# Fitting a helical minibinder to a cupredoxin-like domain

A protein surface that mixes oily and charged side chains sets a binder two tasks. It must cover the nonpolar atoms closely enough to exclude water, and it must offer partners to any charges it buries along the way. Here the surface belongs to an EfeO-type cupredoxin-like domain-containing protein from an Actinomycetota bacterium, and the binder is a 77-residue helical miniprotein.

Target sequence: MRRGYGWVIASALVLSACGSGPSPQALARNEPPPTTTTTTLPPEGVAVVTITNGKFTPALLELDLEKQWIVRWINDDPPREYVLTAKEFESPTLLPGDSWEFDFSGLKPAIYRYRTFIGNQRIPGMVDTRPER

Starting binder: GYYDYFRRRFRFNFDGIFDFFFYEARERGYPISYAEARRLTRRFIREYREDLEDDDDNDWGFILAEHYLRRFIRRNR

Here is the predicted structure of the unmutated complex.
């Protein structure tokens, strides 16, 4: 038990019900509990990496290209902004709450290193697109 | 960062990766033997040799090593 919290999510999160997209009610109707669940409802083919507490979660993302080929990074680390850099890509500046996607389907199966910085401190991440071994 | 701690404590070479596996497995409740840790270290280095760069990439290296250890413990517990 990690503190026994996790699930005491009250209905106070009405925020998911308003003001976004052409049909906010349609978007919200498929979410089970009233939560800001960036981890449970990605679109098909998308794997999510969250930035929290100055860290990528997961730090190593195993991406099975038969099932998932797009990675979506979500900056859930206010008030920090991040720019993700790799040899293969560079994100725009991700403000708190922003997300950004990159499509790995055009790249060969490999381990891809990326990073961001908090001041001078490097924060590393990896995407492994090789078949499960 | 979390991986920065490992990078400062262990060198990213055979001996340092062995020490990481040996001590970290025990911290996680798996009393790894010397022979197991040595075999795990050789397998890890062989498997990831082309994916590992010089010493400047130690924190990426320890992301891989930590994942490899976690998988090893899960499969052998």

All structures here are computed, and every effect on binding is judged from those models rather than measured.

The site lies mostly on target strands, where Leu60, Ile111, Pro124 and Met126 sit among arginines and acidic residues. The binder meets it chiefly with helices 3 and 4. In each trial, a script makes replacements in the reference, meaning the best binder so far.

## Trial 1: p.Tyr48Gln

Binder Tyr48, in helix 3, rests against target Ile111 and Arg133 and hydrogen-bonds to the latter. The p.Tyr48Gln variant is predicted to keep about the same affinity, and the reference stays.

Gln48 makes no lasting contact. Elsewhere, binder Tyr3 moves from target Ala59 to Lys55, and binder Ile63 picks up target Gly125. The tyrosine's contacts seem dispensable, or these shifts make up for them.

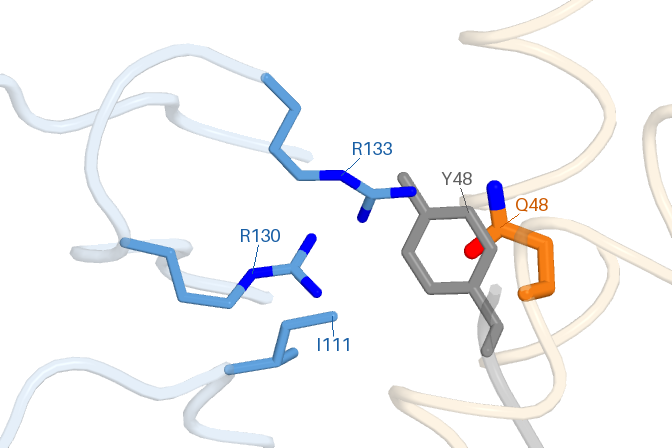
The p.Tyr48Gln replacement near target Ile111, Arg130 and Arg133, with the old side chain gray, the new one orange and target residues blue. The close-ups each come from a single predicted structure, whose polar contacts are dashed; a bond that most other predictions lack is treated as absent in the text.

## Trial 2: p.Glu47Asn/p.Trp60Val

Binder Glu47, in helix 3, forms a salt bridge with target Arg133. Trp60, in helix 4, lies against target Arg113, Arg115, Arg122, Pro124 and Met126 and hydrogen-bonds to the backbone of Tyr114 and Gly125. The predicted effect on affinity is detrimental, and the pair is dropped.

The variant cannot be placed reliably on the target. Valine has neither tryptophan's broad ring nor its side-chain NH, which makes it the likelier cause, though the two replacements are not separated.

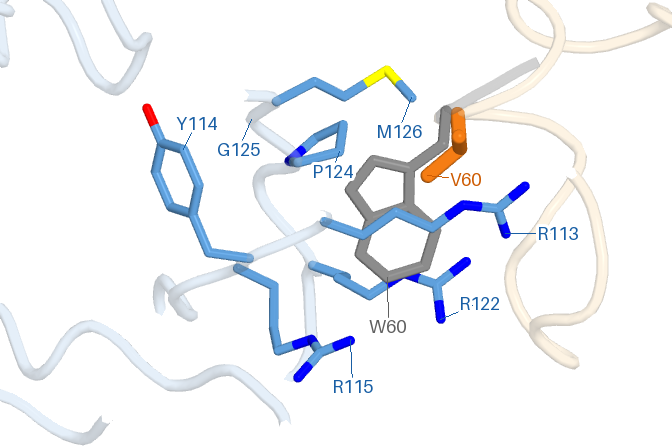
The p.Trp60Val replacement, laid onto the earlier pose, among target residues including Arg113, Pro124 and Met126.

## Trial 3: p.Glu47Lys/p.Ile63Leu

Binder Glu47 pairs with target Arg133, while Ile63, in helix 4, touches target Ala59, Leu60, Pro124 and Met126. Per the model, these replacements probably boost affinity, and the variant becomes the reference.

Lys47 still touches Arg133, without the salt bridge, and Leu63 contacts Ala59, Gly125 and Met126. Binder Leu64 gains target Ile111 and binder Arg71 bridges to target Glu132, while binder Tyr3 leaves Ala59. Leucine may let helix 4 settle better, but neither replacement can be credited alone.

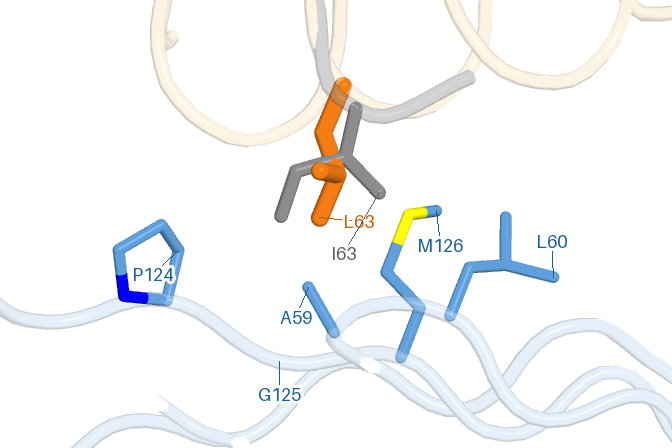
The p.Ile63Leu replacement with target Ala59, Leu60, Pro124, Gly125 and Met126.

## Trial 4: p.Asp59Glu

Binder Asp59, in helix 4, forms a salt bridge with target Arg122 and leans on Pro124. Lengthening it by one methylene decreases the binder's predicted affinity, so aspartate stays.

Glu59 keeps both interactions, so the contacts do not explain the loss. A longer, more flexible side chain may simply cost more to hold in place.

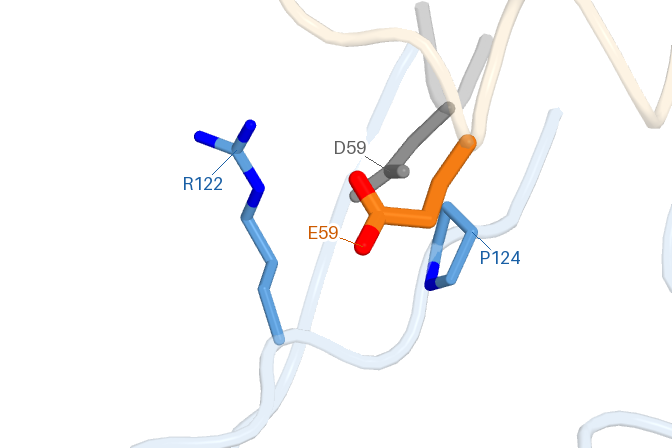
The p.Asp59Glu replacement beside target Arg122 and Pro124.

## Trial 5: p.Ile17Val/p.Asp59Glu

Binder Ile17, in helix 2, has no persistent contact with the target, and Asp59 meets target Arg122 and Pro124. Relative to the reference, computed affinity decreases, and neither replacement is kept.

Val17 also stays clear of the target. Glu59 holds the salt bridge but loses Pro124, and binder Leu64 loses target Ile111. The glutamate was unfavorable alone, so this result says little about the valine.

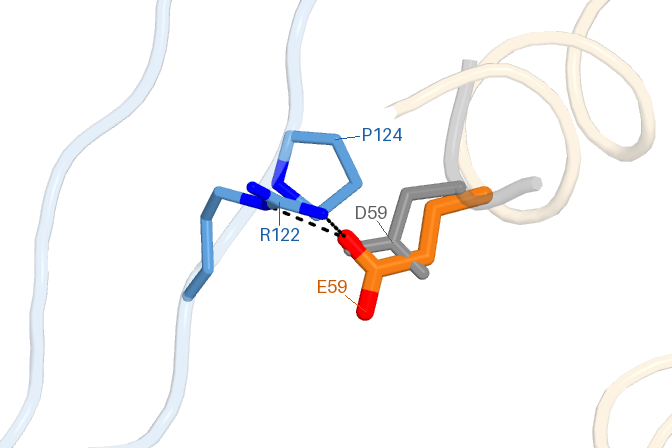
The p.Asp59Glu replacement in this double variant, with target Arg122 and Pro124.

## Trial 6: p.Asp59Glu/p.His67Arg

The replacement of binder Asp59, beside target Arg122 and Pro124, now comes with one at His67. This helix 4 residue touches target Leu60 and hydrogen-bonds to Glu62. The variant is expected to roughly keep its affinity, and the reference is unchanged.

Glu59 retains the aspartate's contacts. Arg67 stays against Leu60 and forms salt bridges with target Glu62 and Asp128. Since Glu59 alone was unfavorable, the arginine appears to offset it, plausibly because its long, positive side chain reaches both acids.

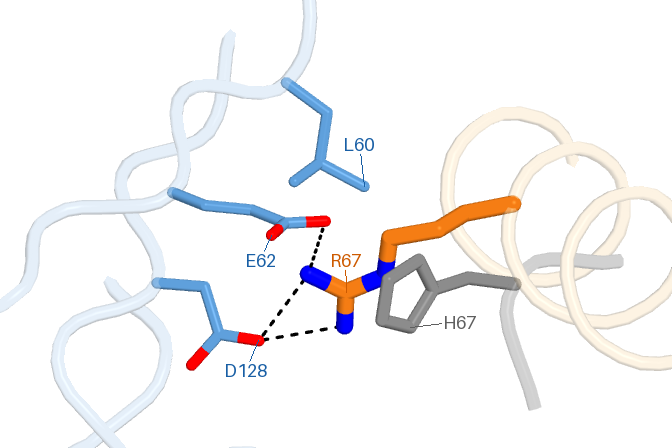
The p.His67Arg replacement with target Leu60, Glu62 and Asp128.

## Trial 7: p.Tyr3Arg/p.Asp55Glu

Binder Tyr3, in helix 1, only grazes target Pro124. Asp55, in the loop before helix 4, lies against target Arg113 and forms a salt bridge with it. The modelled effect on affinity is detrimental, and the pair is discarded.

Arg3 finds no stable partner, and Glu55 keeps the bridge but loses the close packing. Binder Trp60 loses its packing against target Tyr114, and Leu64 loses target Ile111. Either replacement could be unsettling helix 4.

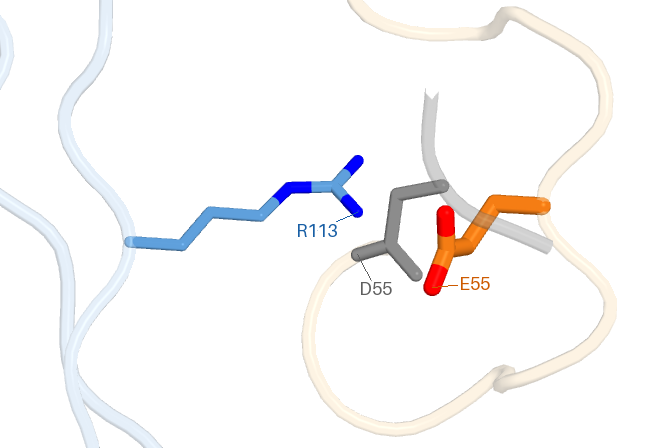
The p.Asp55Glu replacement beside target Arg113.

## Trial 8: p.Asn58Gly/p.His67Arg

Binder Asn58, in the same loop, makes no sustained target contact, while His67 meets target Leu60 and Glu62. According to the model, the pair probably raises affinity, and this variant becomes the reference.

Arg67 again touches Leu60 and bridges Glu62 and Asp128, and binder Leu63 gains target Leu60. Gly58 stays off the target but may ease the turn into helix 4. The salt bridges offer the clearest explanation, although the glycine's share is unknown.

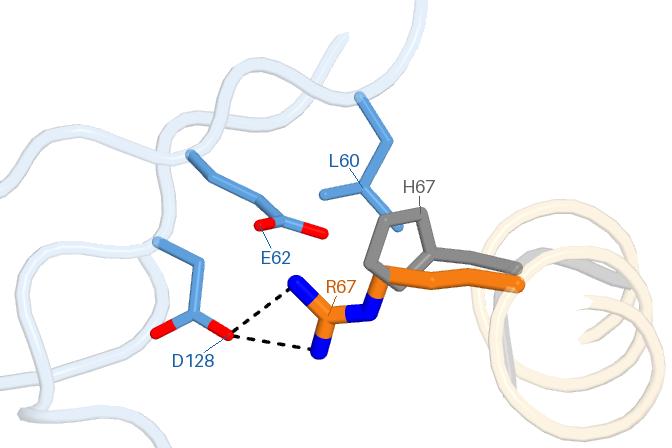
The p.His67Arg replacement in this variant, with target Leu60, Glu62 and Asp128.

## Trial 9: p.Trp60Gln/p.Leu63Ile

Binder Trp60 sits among target Arg113, Tyr114, Arg115, Arg122, Pro124 and Met126, with hydrogen bonds to the backbone. Leu63 covers target Ala59, Leu60 and Pro124 through Met126. The change sharply decreases the binder's predicted affinity and is rejected.

No trustworthy complex emerges. The starting binder docked with isoleucine at 63, so suspicion falls mainly on Gln60, which can donate hydrogen bonds but cannot supply a large, flat surface.

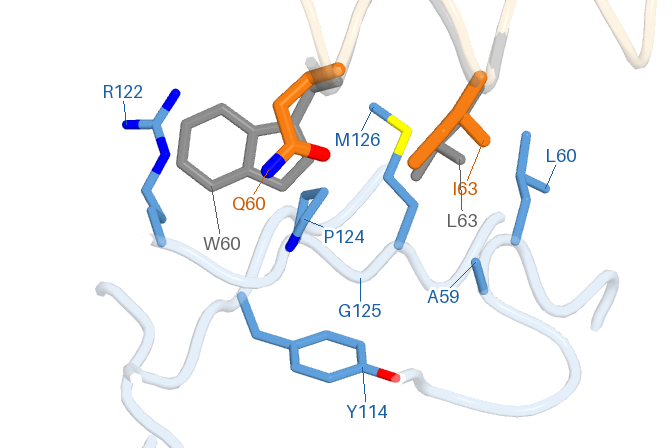
The p.Trp60Gln/p.Leu63Ile replacements, laid onto the earlier pose, near target Ala59, Leu60, Pro124 and Met126.

## Trial 10: p.Asp55Leu/p.Leu64Ile

Binder Asp55 now only brushes target Arg113 and Arg122. Leu64, in helix 4, nestles against target Leu60, Ile111 and Met126. Compared with the reference, computed affinity falls steeply, and both originals stay.

The model finds no convincing arrangement. One replacement removes an acid near arginines, and the other reshapes a nonpolar contact. Either could be responsible.

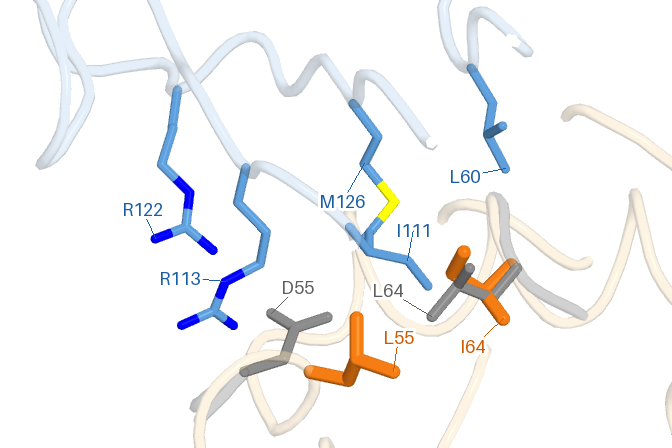
The p.Asp55Leu/p.Leu64Ile replacements, laid onto the earlier pose, with target Leu60, Ile111, Arg113, Arg122 and Met126.

## Trial 11: p.Gly58Glu

Binder Gly58 lies in the loop, out of regular contact with the target. The p.Gly58Glu variant is predicted to lose affinity, so glycine stays.

Glu58 gains no contact, leaving the interface with no explanation to offer. The loop may benefit from glycine's backbone freedom, or be strained by another negative charge among its acids.

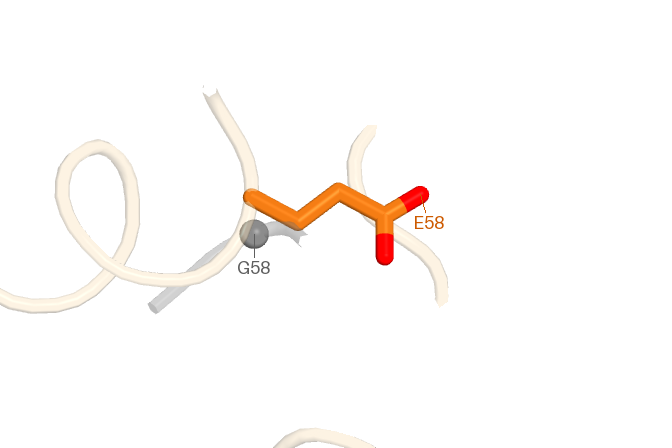
The p.Gly58Glu replacement, with no target residue close enough to be drawn.

## Trial 12: p.Leu64Val/p.Arg67Lys

Binder Leu64 contacts target Leu60, Ile111 and Met126, and Arg67 bridges target Glu62 and Asp128. The expected effect on affinity is strongly detrimental, and the reference stands.

The variant has no dependable docked position. Both replacements preserve chemical class but shorten reach. Valine may leave a gap, and lysine may span two acids less well than arginine's forked tip.

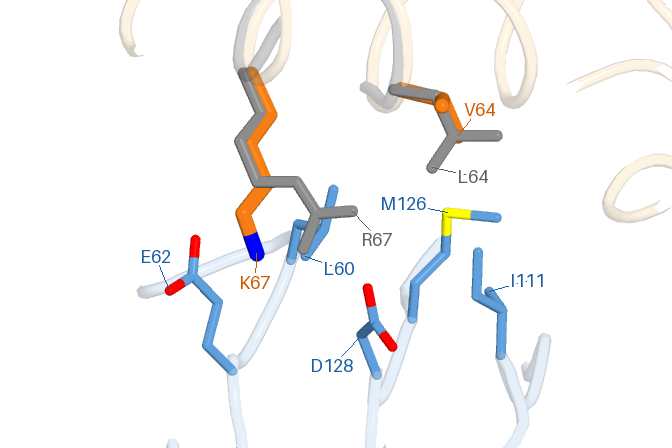
The p.Leu64Val/p.Arg67Lys replacements, laid onto the earlier pose, with target Leu60, Glu62, Ile111, Met126 and Asp128.

## Trial 13: p.Arg67Asn

Binder Arg67, which touches target Leu60 and pairs with Glu62 and Asp128, is now replaced alone. Per the model, p.Arg67Asn probably lowers affinity, and arginine is retained.

Asn67 keeps Leu60 and hydrogen-bonds to Glu62, much as histidine did, but both salt bridges disappear. Binder Leu63 loses target Leu60, while binder Asp51 gains a backbone hydrogen bond with target Arg113. A short, neutral side chain seems a poor substitute at this acidic spot.

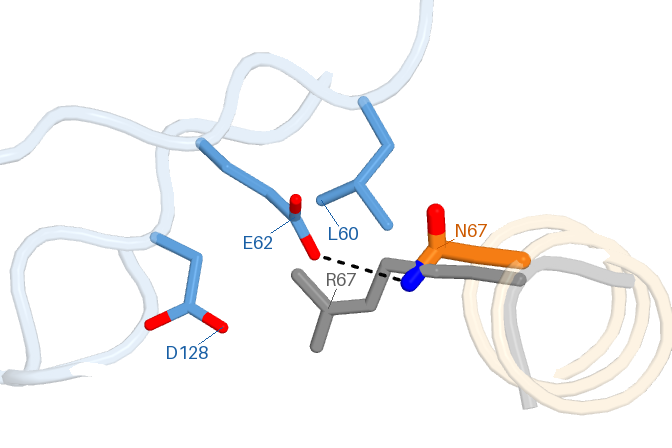
The p.Arg67Asn replacement with target Leu60, Glu62 and Asp128.

## Trial 14: p.Leu64Ile

Binder Leu64, set against target Leu60, Ile111 and Met126, becomes its isomer. This change greatly decreases the binder's modelled affinity and is not kept.

Ile64 touches only Met126. Binder Tyr48 also loses target Ile111, and Trp60 loses its packing against target Tyr114. Isoleucine branches next to the backbone, whereas leucine branches farther out, so shape appears to be decisive. That would also fit the earlier losses with isoleucine or valine here.

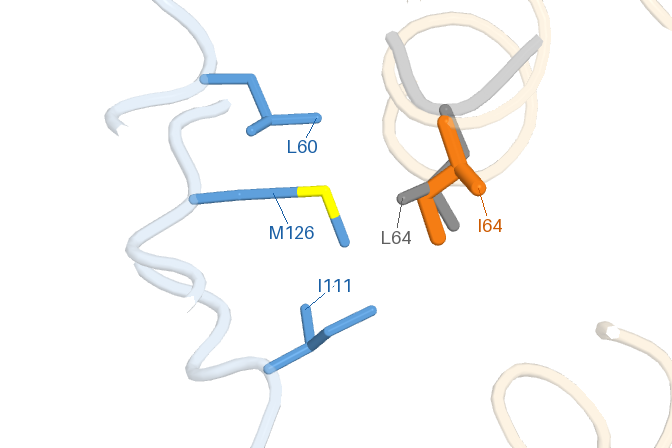
The p.Leu64Ile replacement with target Leu60, Ile111 and Met126.

## Trial 15: p.Leu63His/p.Arg67Leu

Binder Leu63 covers the nonpolar patch around target Ala59, Pro124 and Met126, and Arg67 serves target Glu62 and Asp128. Predicted affinity drops far below that of the reference, and the pair is set aside.

The binder's placement becomes uncertain. A polar ring now faces an oily surface and an oily side chain faces acids, so both mismatches may contribute.

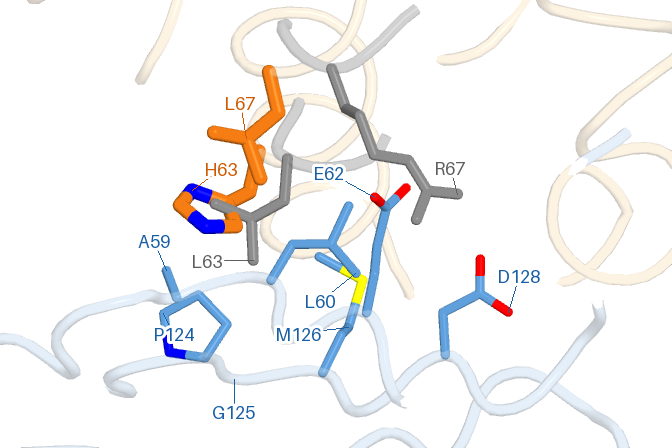
The p.Leu63His/p.Arg67Leu replacements near target Ala59, Leu60, Glu62, Met126 and Asp128.

## Trial 16: p.Trp60Tyr/p.Arg71Ser

Binder Trp60 spans the target from Arg113 to Met126, hydrogen-bonding to the backbone of Tyr114 and Gly125. Arg71, farther along helix 4, bridges target Glu62 and Glu132. The variant is predicted to lose affinity and is not carried forward.

Tyr60 keeps Arg113, Pro124, Met126 and the bond to Tyr114, and adds a hydrogen bond to Arg115, but loses Arg122 and Gly125. Ser71 holds on to nothing, while binder Asp51 gains a backbone hydrogen bond with target Arg113. An aromatic ring seems able to preserve docking, and the loss could come from either position.

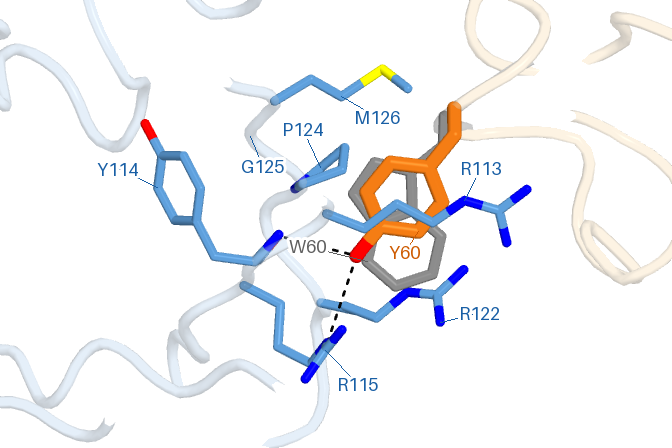
The p.Trp60Tyr replacement among target residues including Arg113, Tyr114, Arg115, Pro124 and Met126.

## Trial 17: p.Ile17Val

Binder Ile17, in helix 2 and without a regular target contact, is trimmed by one methyl group. The predicted effect on affinity is beneficial, and the variant becomes the reference.

Val17 makes no lasting contact either. Binder Glu53 gains a backbone hydrogen bond with target Arg113, and Leu63 loses target Leu60. These shifts do not clearly explain the gain, which may arise within the binder's own fold.

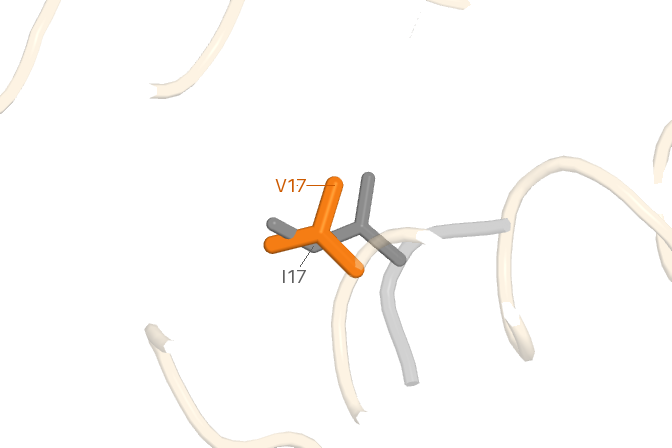
The p.Ile17Val replacement, with no target residue near enough to be drawn.

## The resulting binder

The best design carries p.Ile17Val/p.Glu47Lys/p.Asn58Gly/p.Ile63Leu/p.His67Arg. It is predicted to bind far better than the starting binder, with a confidently modelled interface.

Final binder: GYYDYFRRRFRFNFDGVFDFFFYEARERGYPISYAEARRLTRRFIRKYREDLEDDDDGDWGFLLAERYLRRFIRRNR

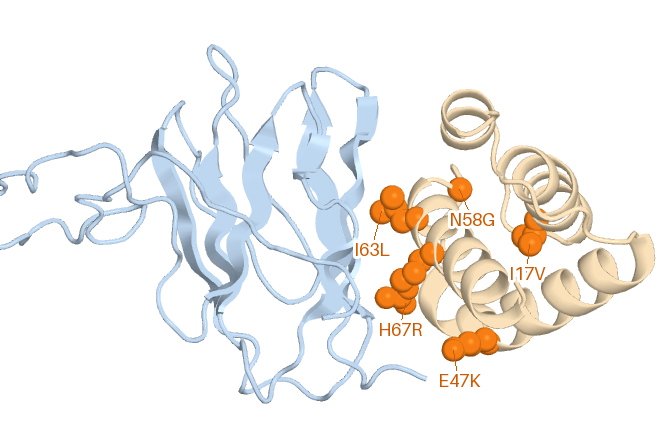
The final complex, with the target pale blue, the binder pale orange and side chains that differ from the start as orange spheres.

## What this target wants

The predictions favor an interface built on helix 4. Tryptophan at binder position 60 lies among the target's arginines, Pro124 and Met126 while hydrogen-bonding to its backbone. Leucine at 64 fits target Leu60, Ile111 and Met126. Position 63 suits an aliphatic residue, with leucine in the best design.

Around that core, the models favor complementary charges. Binder Arg67 reaches target Glu62 and Asp128, supported by Arg71 at Glu62 and Arg74 at Glu132. Binder Asp55, Asp57 and Asp59 gather around target Arg122, and Asp51 pairs with Arg130. Away from the target, glycine at 58 and valine at 17 are preferred for less certain reasons. Helix 3 looks more forgiving: position 48 tolerates glutamine, and Lys47 persists despite the like charge of target Arg133 nearby.

The predictions argue against smaller side chains at binder position 60, branching next to the backbone at 64, neutral residues at 67, and glutamate at 58 or 59. At this site, even a replacement that preserves charge or size can lower predicted affinity if its reach or shape differs.